Editing an antibody Fv against a bacterial cupin

The site on this bacterial cupin type-2 domain-containing protein posed a problem of mixed chemistry. It was built mostly from loops, where acidic and polar groups lay beside small hydrophobic patches, so an antibody had to cover the greasy spots without leaving nearby charges and amides unpartnered. All structures and binding effects described here were computed, and none was measured.

Target sequence: MNTHSTIASDHCMIPVIKSPEDYQVFRITPQDTNRLAIVFDTSMADDSLTVCVEIFDPGGSTPTHRHNFALEMFFILKGEGLAVCDGKDIPLHPGDSLLVRPTGIHEIRNIGKSRLYAICFMVPNEDFSELICNGVRETLDEEDLQVLRGFKY

Starting Fv: VH: QVQLPESGPRLVKPSETLSLTCSVSGESINKKGVSWTWIRQHPGKGLEWIGNILRKGYAQYSPSLKTRLTISIDTSKNQFYLRLNSATAADTAVYYCAREGTIIISRYVMNDLMDVWGQGTTVTVSS VL: DIVMTQSPLSLPVTPGEPASISCRSSQSLLLTEPYNIVDWYLQKPGQSPQLLIYLASKRFSGVPDRFSGSGSGTYFTLKISRVEAEDVGVYYCMQGLRLPYTFGQGTKVEIK

Predicted structure:
């Protein structure tokens, strides 16, 4: 039963809210040095986007990779990172945003002594949510939650 | 068996719009993990990638054609389309549609390989 | 755009003998070790192209093991260990690392 007519319900769009306690967390493979905490996946946003928090162990990194269609943005919450983009090294500090265009070859490294936290947006999803969710389940610990809930002043 | 027949006019006059349809049979065009692709082959020359489109309508175009080119998709008809405005003799070619399949590299998924091709349709741009 | 340059452009062969086709790219096609984003296609006379090799060296499903691919960085090779009559046609390399995807000029393989 369709509800095109539920387009009328689309006029009253209800927001979706997720708190850090609700994030499902994964490593894509057991050997990975980063965890991905899913904020919004395809169940909430169709194939339009994926939002996750990437949490890098000290010395951790993504593999070098690229996406065919997706724009990928990283916003640095905490820690010290290095983006290696098409052979160029770009330091990443809290508050920095990095945009990688489709087919841009990139790798993100944690070059600090503590965990690196970044919010990652993929637009469109391009099967990223599915890749993450097929990984090894992990959890957020108290250190992660303090970062994601913000610091008390 | 997945098939990708191309259809459309075989003769187009200069300055007119070249329009082609690719009809997907044997699977849904709404399949995850693939993109739907147009490739052409000029007389006596090699293959040229033109552009592709995802099931949700995100399209990519060859820079050389981008200003004249539109690729679109209609999942309800299981078809995707090529429109090339302001045709010239240089657009005379065999046009193929293809499915661009998925490969997994390490822990990331990417599209790369054209694993299913249509039979091709010849379009001539001539007065 | 990444330019793909094939050699030779014409390759007459005798059935049963080996054949080799090279492809050089204007930029490295290495994504991350060992993955080079290079495909090889064969277009038999009167037919659409068909995929033979992807990721520089992996045979696509149903492709005979007499076909092999190799190379890294900017130089890639397709080899046919024992050419058969059905292997005639035009061979194309393609890079899929960066848009626009680009093909080599083609190598026409034909029986002497």
């Amino acid at each position: 039963m369709n509800t095109h007519s539920t387009i009328a319900s689309d006029h009253c769009m209800i927001p979706v809210i997720k708190s850090p306690e609700d994030y499902q967390v994964f490593r894509i493979t057991p050997q990975d040095t980063n965890r991905l905490a899913i904020v919004f996946d395809t169940s909430m946003a169709d194939d339009s986007l994926t939002v996750c928090v990437e949490i890098f162990d000290p010395g951790g990194s993504t593999p070098t990779h690229r996406h065919n269609f997706a724009l990928e943005m990283f916003f640095i919450l905490k820690g010290e990172g290095l983006a290696v983009c098409d052979g160029k090294d770009i330091p990443l500090h809290p508050g920095d945003s990095l945009l990688v265009r489709p087919t841009g070859i990139h790798e993100i490294r944690n070059i600090g002594k503590s965990r690196l936290y970044a919010i990652c947006f993929m637009v469109p999803n391009e099967d990223f949510s599915e890749l993450i969710c097929n990984g090894v389940r992990e959890t957020l610990d108290e250190e992660d939650l303090q970062v994601l809930r913000g610091f008390k002043y | 068996q997945v098939q990708l027949p191309e259809s459309g006019p075989r003769l187009v006059k200069p300055s007119e719009t070249l329009s082609l349809t690719c009809s997907v049979s044997g699977e849904s065009i709404n399949k995850k993990g693939v993109s739907w692709t147009w490739i052409r082959q000029h007389p006596g020359k090699g293959l040229e990638w033109i552009g592709n489109i995802l099931r949700k309508g995100y399209a990519q175009y060859s820079p050389s054609l981008k200003t004249r080119l539109t690729i679109s998709i209609d999942t309800s008809k299981n078809q995707f389309y090529l429109r090339l405005n302001s045709a010239t003799a240089a657009d005379t070619a065999v046009y193929y549609c293809a499915r661009e399949g998925t490969i997994i590299i390490s822990r990331y998924v990417m599209n790369d390989l054209m694993d299913v091709w249509g039979q091709g349709t010849t379009v001539t741009v001539s007065s | 755009d990444i330019v793909m340059t094939q050699s030779p452009l014409s390759l007459p062969v005798t059935p049963g003998e080996p054949a080799s086709i090279s492809c050089r790219s204007s930029q490295s096609l290495l994504l991350t070790e060992p993955y080079n984003i290079v495909d090889w296609y064969l277009q038999k006379p009167g037919q659409s192209p068909q995929l033979l090799i992807y990721l520089a060296s992996k045979r696509f499903s149903g492709v005979p093991d007499r076909f092999s691919g190799s190379g890294s960085g900017t130089y890639f090779t397709l080899k046919i260990s024992r050419v058969e009559a059905e292997d005639v046609g035009v061979y194309y390399c393609m890079q899929g690392l960066r848009l626009p995807y680009t093909f080599g000029q083609g190598t026409k393989v034909e029986i002497k």

Numbering is sequential along each chain. HC and LC mark the antibody's heavy and light chains, and residues without a chain label belong to the target.

In the starting model, HC S35, N52, L54 and Q60 gathered around target F69, while HC K32, R55 and K56 formed salt bridges with target E130, D47 and D46, respectively. CDR-H3 reached from target I28 to N68, and the light chain held target R66, D86, T103 and I105. Each mutant was made from the running best and compared with it.

1. HC K56I + LC G96E + LC R98F scored about level with the starting design, which remained the running best. In CDR-H2, the isoleucine gave up the salt bridge to target D46 and packed against D47 and P124. In CDR-L3, the glutamate kept the backbone hydrogen bond to target R66, while the phenylalanine lost the arginine's hold on D86 and I105. Either those salt bridges mattered little or other changes offset their loss.

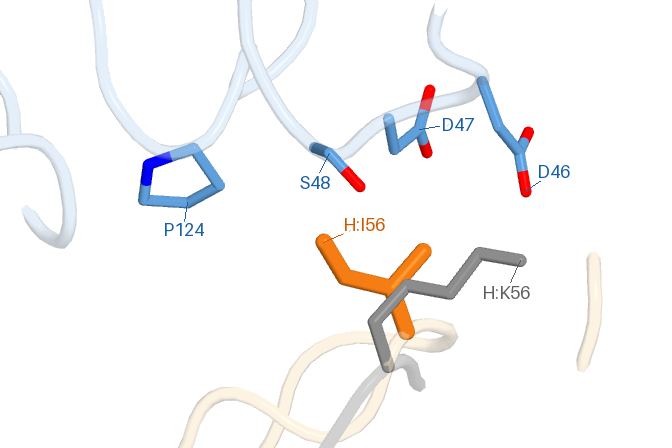
HC K56I near target D46, D47, S48 and P124, with the old side chain gray, the new one orange and target residues blue. Here and below, any dashes link polar atoms that lie close in one sampled model; the text counts only contacts that most of the models share.

2. HC R107P + HC M110N + HC D112N, all in CDR-H3, was favored by the calculation and became the running best. The proline surrendered the arginine's salt bridge to target D32 and packed on I28, T29 and L131, while neighboring HC Y108 took up a hydrogen bond to D32. HC N110 hydrogen-bonded to target R66, where methionine had only packed, and HC N112 bonded to N68, which aspartate had scarcely reached. Proline may have stiffened the loop against a hydrophobic patch, but the edits' contributions could not be separated.

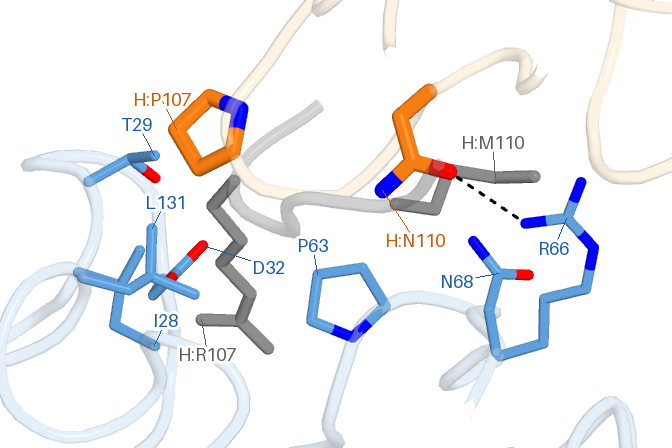
HC R107P + HC M110N with target I28, T29, D32, P63, R66, N68 and L131.

3. HC Q60N + HC T102K outperformed the running best in silico, and both edits were carried forward. The shorter amide in CDR-H2 still hydrogen-bonded to the backbone of target N68 and packed on F69. In CDR-H3, the lysine just grazed target D127, where threonine had made no steady contact, and LC L99 gained packing on P102. A snugger amide or added positive charge near an acidic loop might have been responsible.

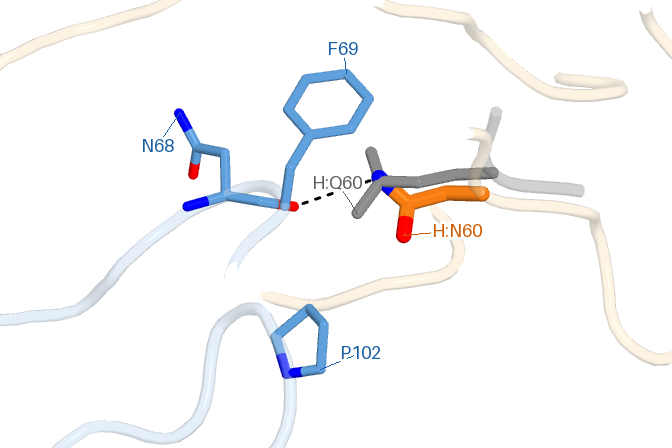
HC Q60N beside target N68, F69 and P102.

4. HC I53L + HC N60Q + LC L97W was predicted to bind more weakly and was dropped. HC 53, in CDR-H2, stayed at the fringe of target F69, and the restored glutamine made the same contacts as asparagine. The CDR-L3 tryptophan kept the backbone bond to target R66 and the packing on I105, but lost leucine's packing on R66, as did LC L31. The indole may have fitted poorly there, although the other edits could have contributed.

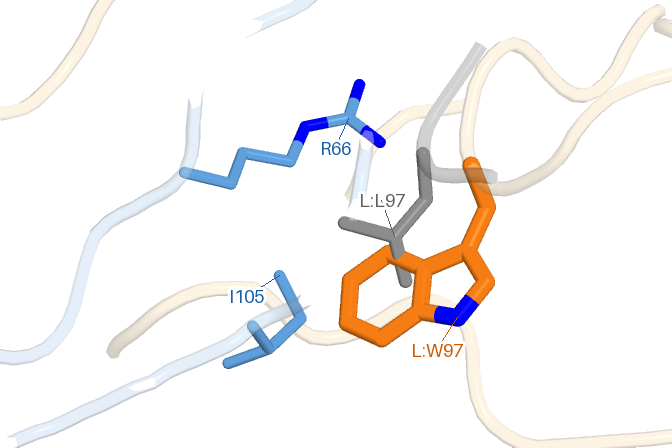
LC L97W next to target R66 and I105.

5. HC L54W + LC Y101T scored below the running best. Leucine in CDR-H2 had packed only on target F69, whereas tryptophan also spread over D47, P124, N125 and E126. The CDR-L3 threonine lost tyrosine's faint contact with target N68 and T103, and light-chain packing on R66, P102 and T103 thinned. A wider footprint at HC 54 was not enough, perhaps because it covered acidic groups without pairing them.

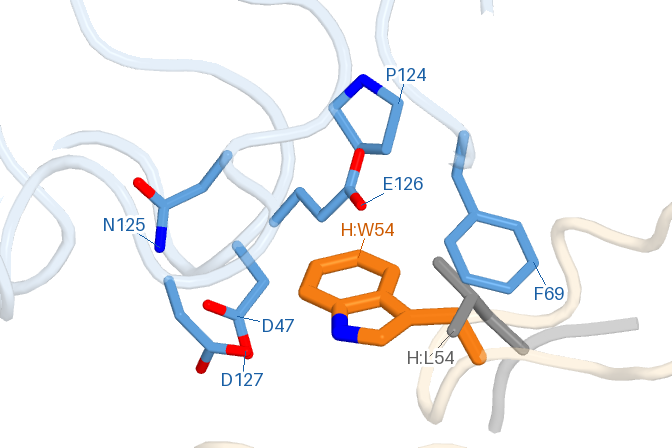
HC L54W among target D47, F69 and P124 through D127.

6. HC L54F alone was expected to hurt binding. The ring added target P124 and E126 to leucine's contact with F69, and new polar contacts formed with D127. However, HC Y108 came off target H65 and LC L99 came off P102. Placing a nonpolar ring against a carboxylate may have carried a cost, or the ring may have shifted the docking.

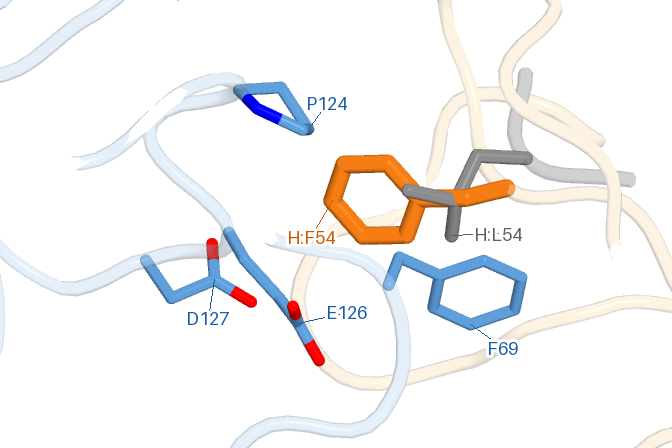
HC L54F with target F69, P124, E126 and D127.

7. HC I53W + LC L99H was disfavored by the calculation. Tryptophan, like isoleucine, hardly reached target F69. The CDR-L3 histidine kept its hold on target T103 but exchanged packing on P102 for packing and a hydrogen bond with N68. HC N112 lost its own bond to that asparagine, and HC N60 lost its packing on F69. Crowding around N68 was a plausible cause, as was poor accommodation of the tryptophan within the antibody.

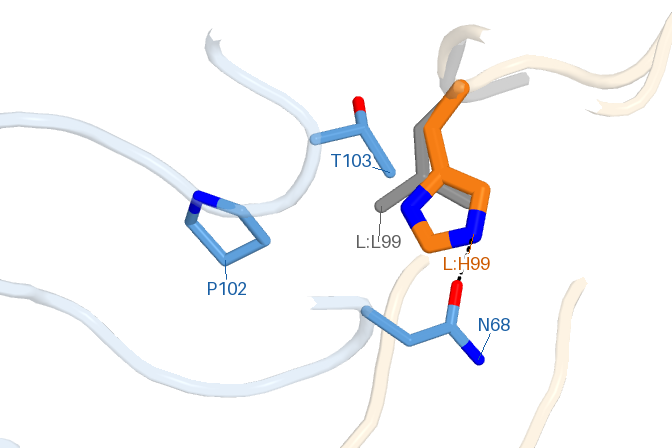
LC L99H near target N68, P102 and T103.

8. HC Y58H made no appreciable difference to the prediction and was not kept. Histidine packed on target P124 just as tyrosine had, suggesting that this CDR-H2 contact did not need the phenol.

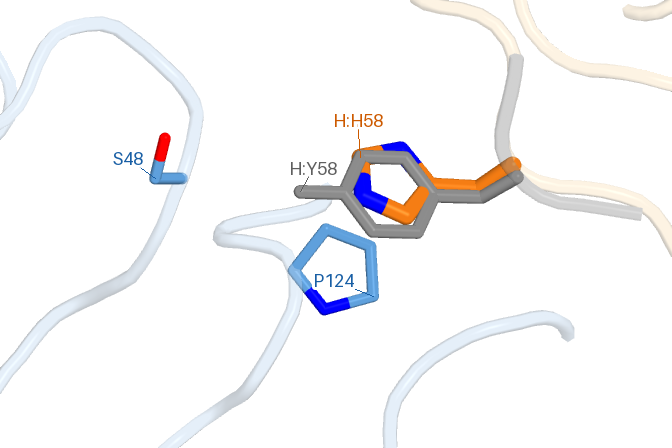
HC Y58H beside target S48 and P124.

9. HC L54F + HC A59Q underperformed the running best in silico. Phenylalanine again reached target F69, P124 and E126, while the CDR-H2 glutamine lost alanine's marginal contact with F69. The salt bridge to target D46 and the packing of LC L31 and L97 on R66 also disappeared. Since HC L54F had been disfavored alone, it could have accounted for the result, and the glutamine offered no rescue.

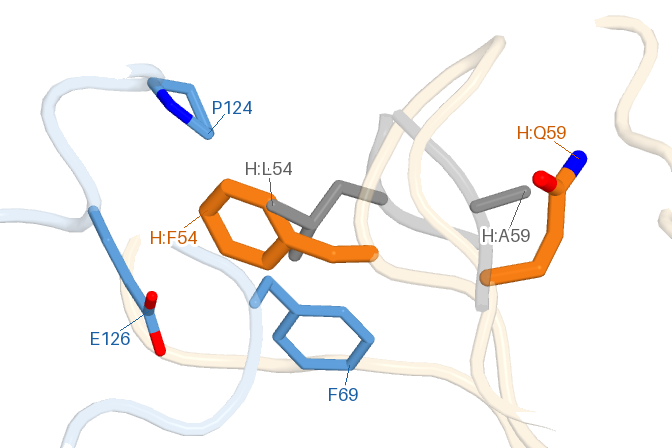
HC L54F + HC A59Q with target F69, P124 and E126.

10. HC N112L was predicted to bind more tightly and became the running best. This CDR-H3 position traded a hydrogen bond to target N68 for packing against it, and LC Y101 settled onto T103. The gain belonged to this single edit. A hydrogen bond must repay the cost of stripping water from its partners, and here a nonpolar side chain apparently filled the space more profitably.

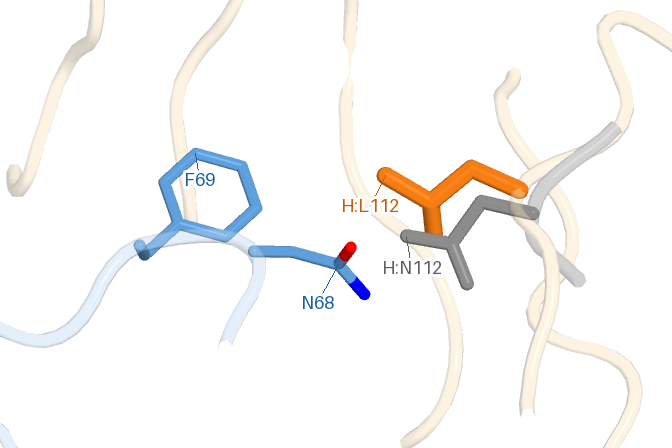
HC N112L next to target N68 and F69.

11. HC S35F + HC N52M + LC Y101T scored far below the running best. The larger residues in CDR-H1 and CDR-H2 still packed on target F69, but HC N60 lost its bond to the N68 backbone. LC T101 no longer reached target T103, and LC L99 left P102. A new salt bridge from HC K102 to target D127 did not compensate. Overfilling the space around F69 seemed likely, although no edit was isolated.

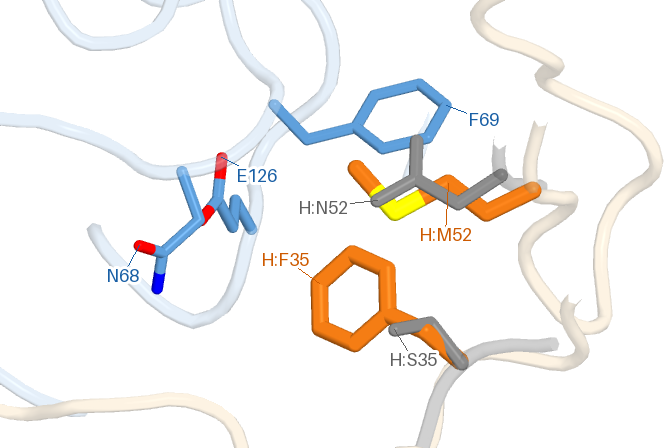
HC S35F + HC N52M around target N68, F69 and E126.

12. HC L54Y + HC Y58T was neutral in the calculation, leaving the running best in place. Tyrosine extended leucine's contact from target F69 to P124 and E126, and threonine preserved the packing on P124. HC 58 thus seemed able to manage without a ring, at least with tyrosine at HC 54.

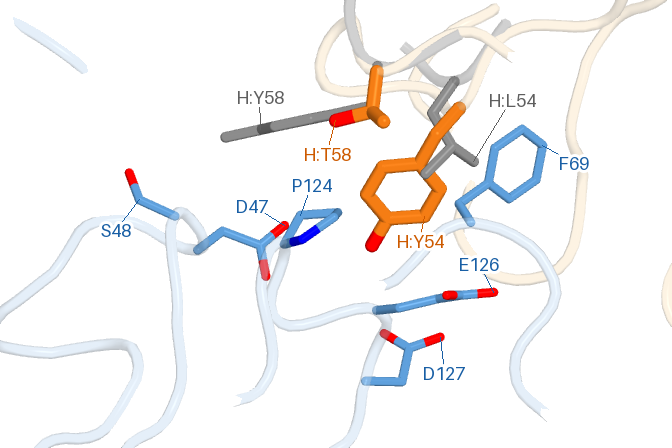
HC L54Y + HC Y58T with target D47, S48, F69, P124, E126 and D127.

13. HC N30G + HC R55G + LC Y101L scored about the same as the running best and was set aside. HC 30, in CDR-H1, made no steady contact before or after. Glycine at HC 55 removed the salt bridge to target D47, and leucine at LC 101 lost the packing on T103. Neither contact appeared essential, so losing the latter was unlikely by itself to explain the mutants carrying LC Y101T.

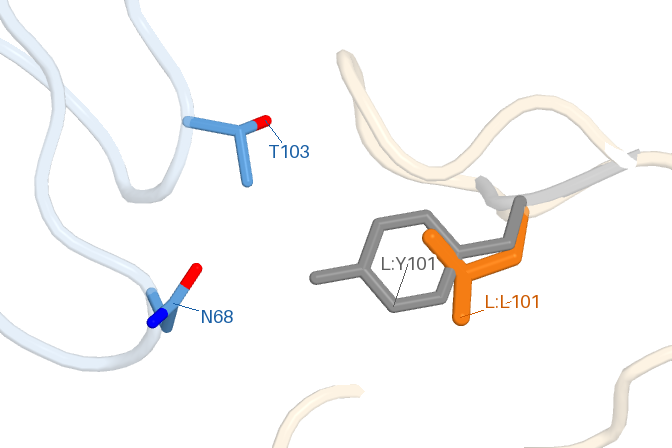
LC Y101L near target N68 and T103.

14. HC L54Y alone was expected neither to help nor to hurt, and leucine stayed. Tyrosine packed on target F69, P124 and E126, as phenylalanine had, and also hydrogen-bonded to D47. Its hydroxyl may have made a ring more tolerable in these acidic surroundings, although that bond was absent from the equally neutral mutant 12.

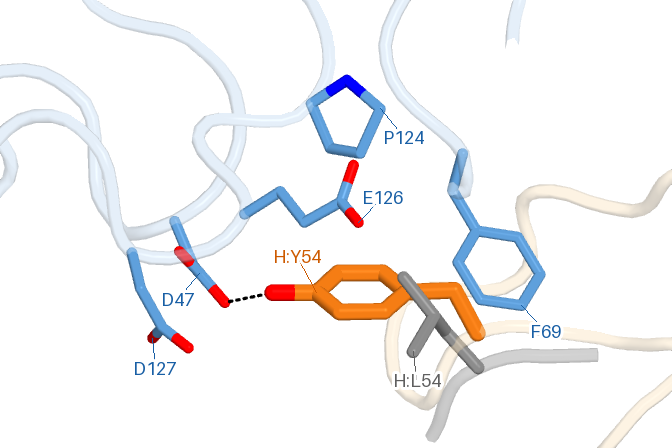
HC L54Y among target D47, F69, P124, E126 and D127.

15. HC N52D + HC L54V left predicted binding essentially unchanged and was not adopted. Both CDR-H2 residues still packed on target F69, while LC G96 lost its backbone bond to R66. Compact replacements were evidently tolerated here, even with an added charge.

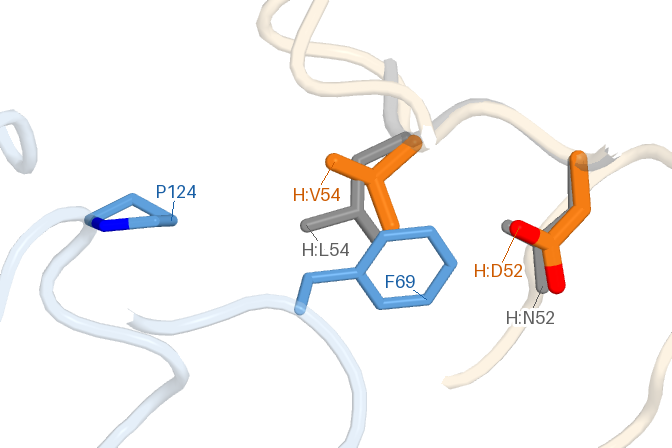
HC N52D + HC L54V beside target F69 and P124.

The overall best was mutant 10, which carried HC Q60N + HC T102K + HC R107P + HC M110N + HC D112L relative to the start. It scored far above the starting design, and its interface was predicted with confidence.

Final Fv: VH: QVQLPESGPRLVKPSETLSLTCSVSGESINKKGVSWTWIRQHPGKGLEWIGNILRKGYANYSPSLKTRLTISIDTSKNQFYLRLNSATAADTAVYYCAREGKIIISPYVNNLLMDVWGQGTTVTVSS VL: DIVMTQSPLSLPVTPGEPASISCRSSQSLLLTEPYNIVDWYLQKPGQSPQLLIYLASKRFSGVPDRFSGSGSGTYFTLKISRVEAEDVGVYYCMQGLRLPYTFGQGTKVEIK

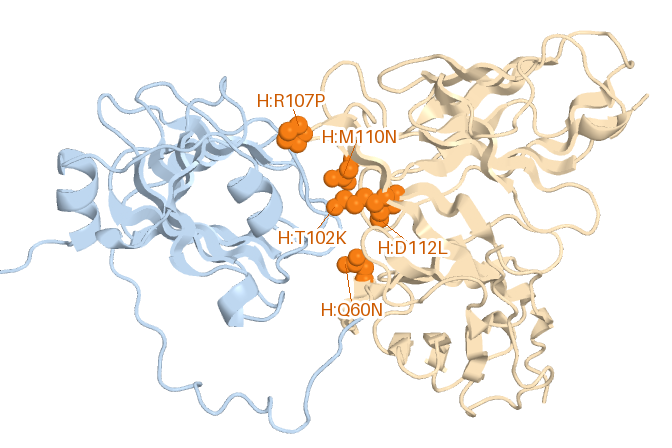
The final complex, with the target pale blue, the antibody pale orange and side chains that differ from the start as orange spheres.

Against this target, the predictions favored a close fit along the loop from H65 to F69. In CDR-H3, that meant leucine at HC 112 against target N68, with asparagine at HC 110 bonding to R66 and N68. Proline at HC 107 covered target I28 and T29, and tyrosine at HC 108 partnered D32 while packing on P63 and H65. Compact residues at HC 35, 52 and 54 and a short amide at HC 60 surrounded target F69. Leucines at LC 31, 97 and 99 covered target R66, P102, T103 and I105, supported by backbone hydrogen bonds. Apart from HC L112, the favored edits, including HC K102, were supported only in combination.

The predictions argued against phenylalanine at HC 54 and, less directly, against tryptophan there, bulk at HC 35 and 52, or aromatic replacements for LC L97 and L99. Tyrosine at HC 54 was tolerated without benefit, HC 58 accepted smaller residues, and several salt bridges appeared dispensable. Overall, the calculation favored well-fitted side chains over larger ones that merely touched more of the target.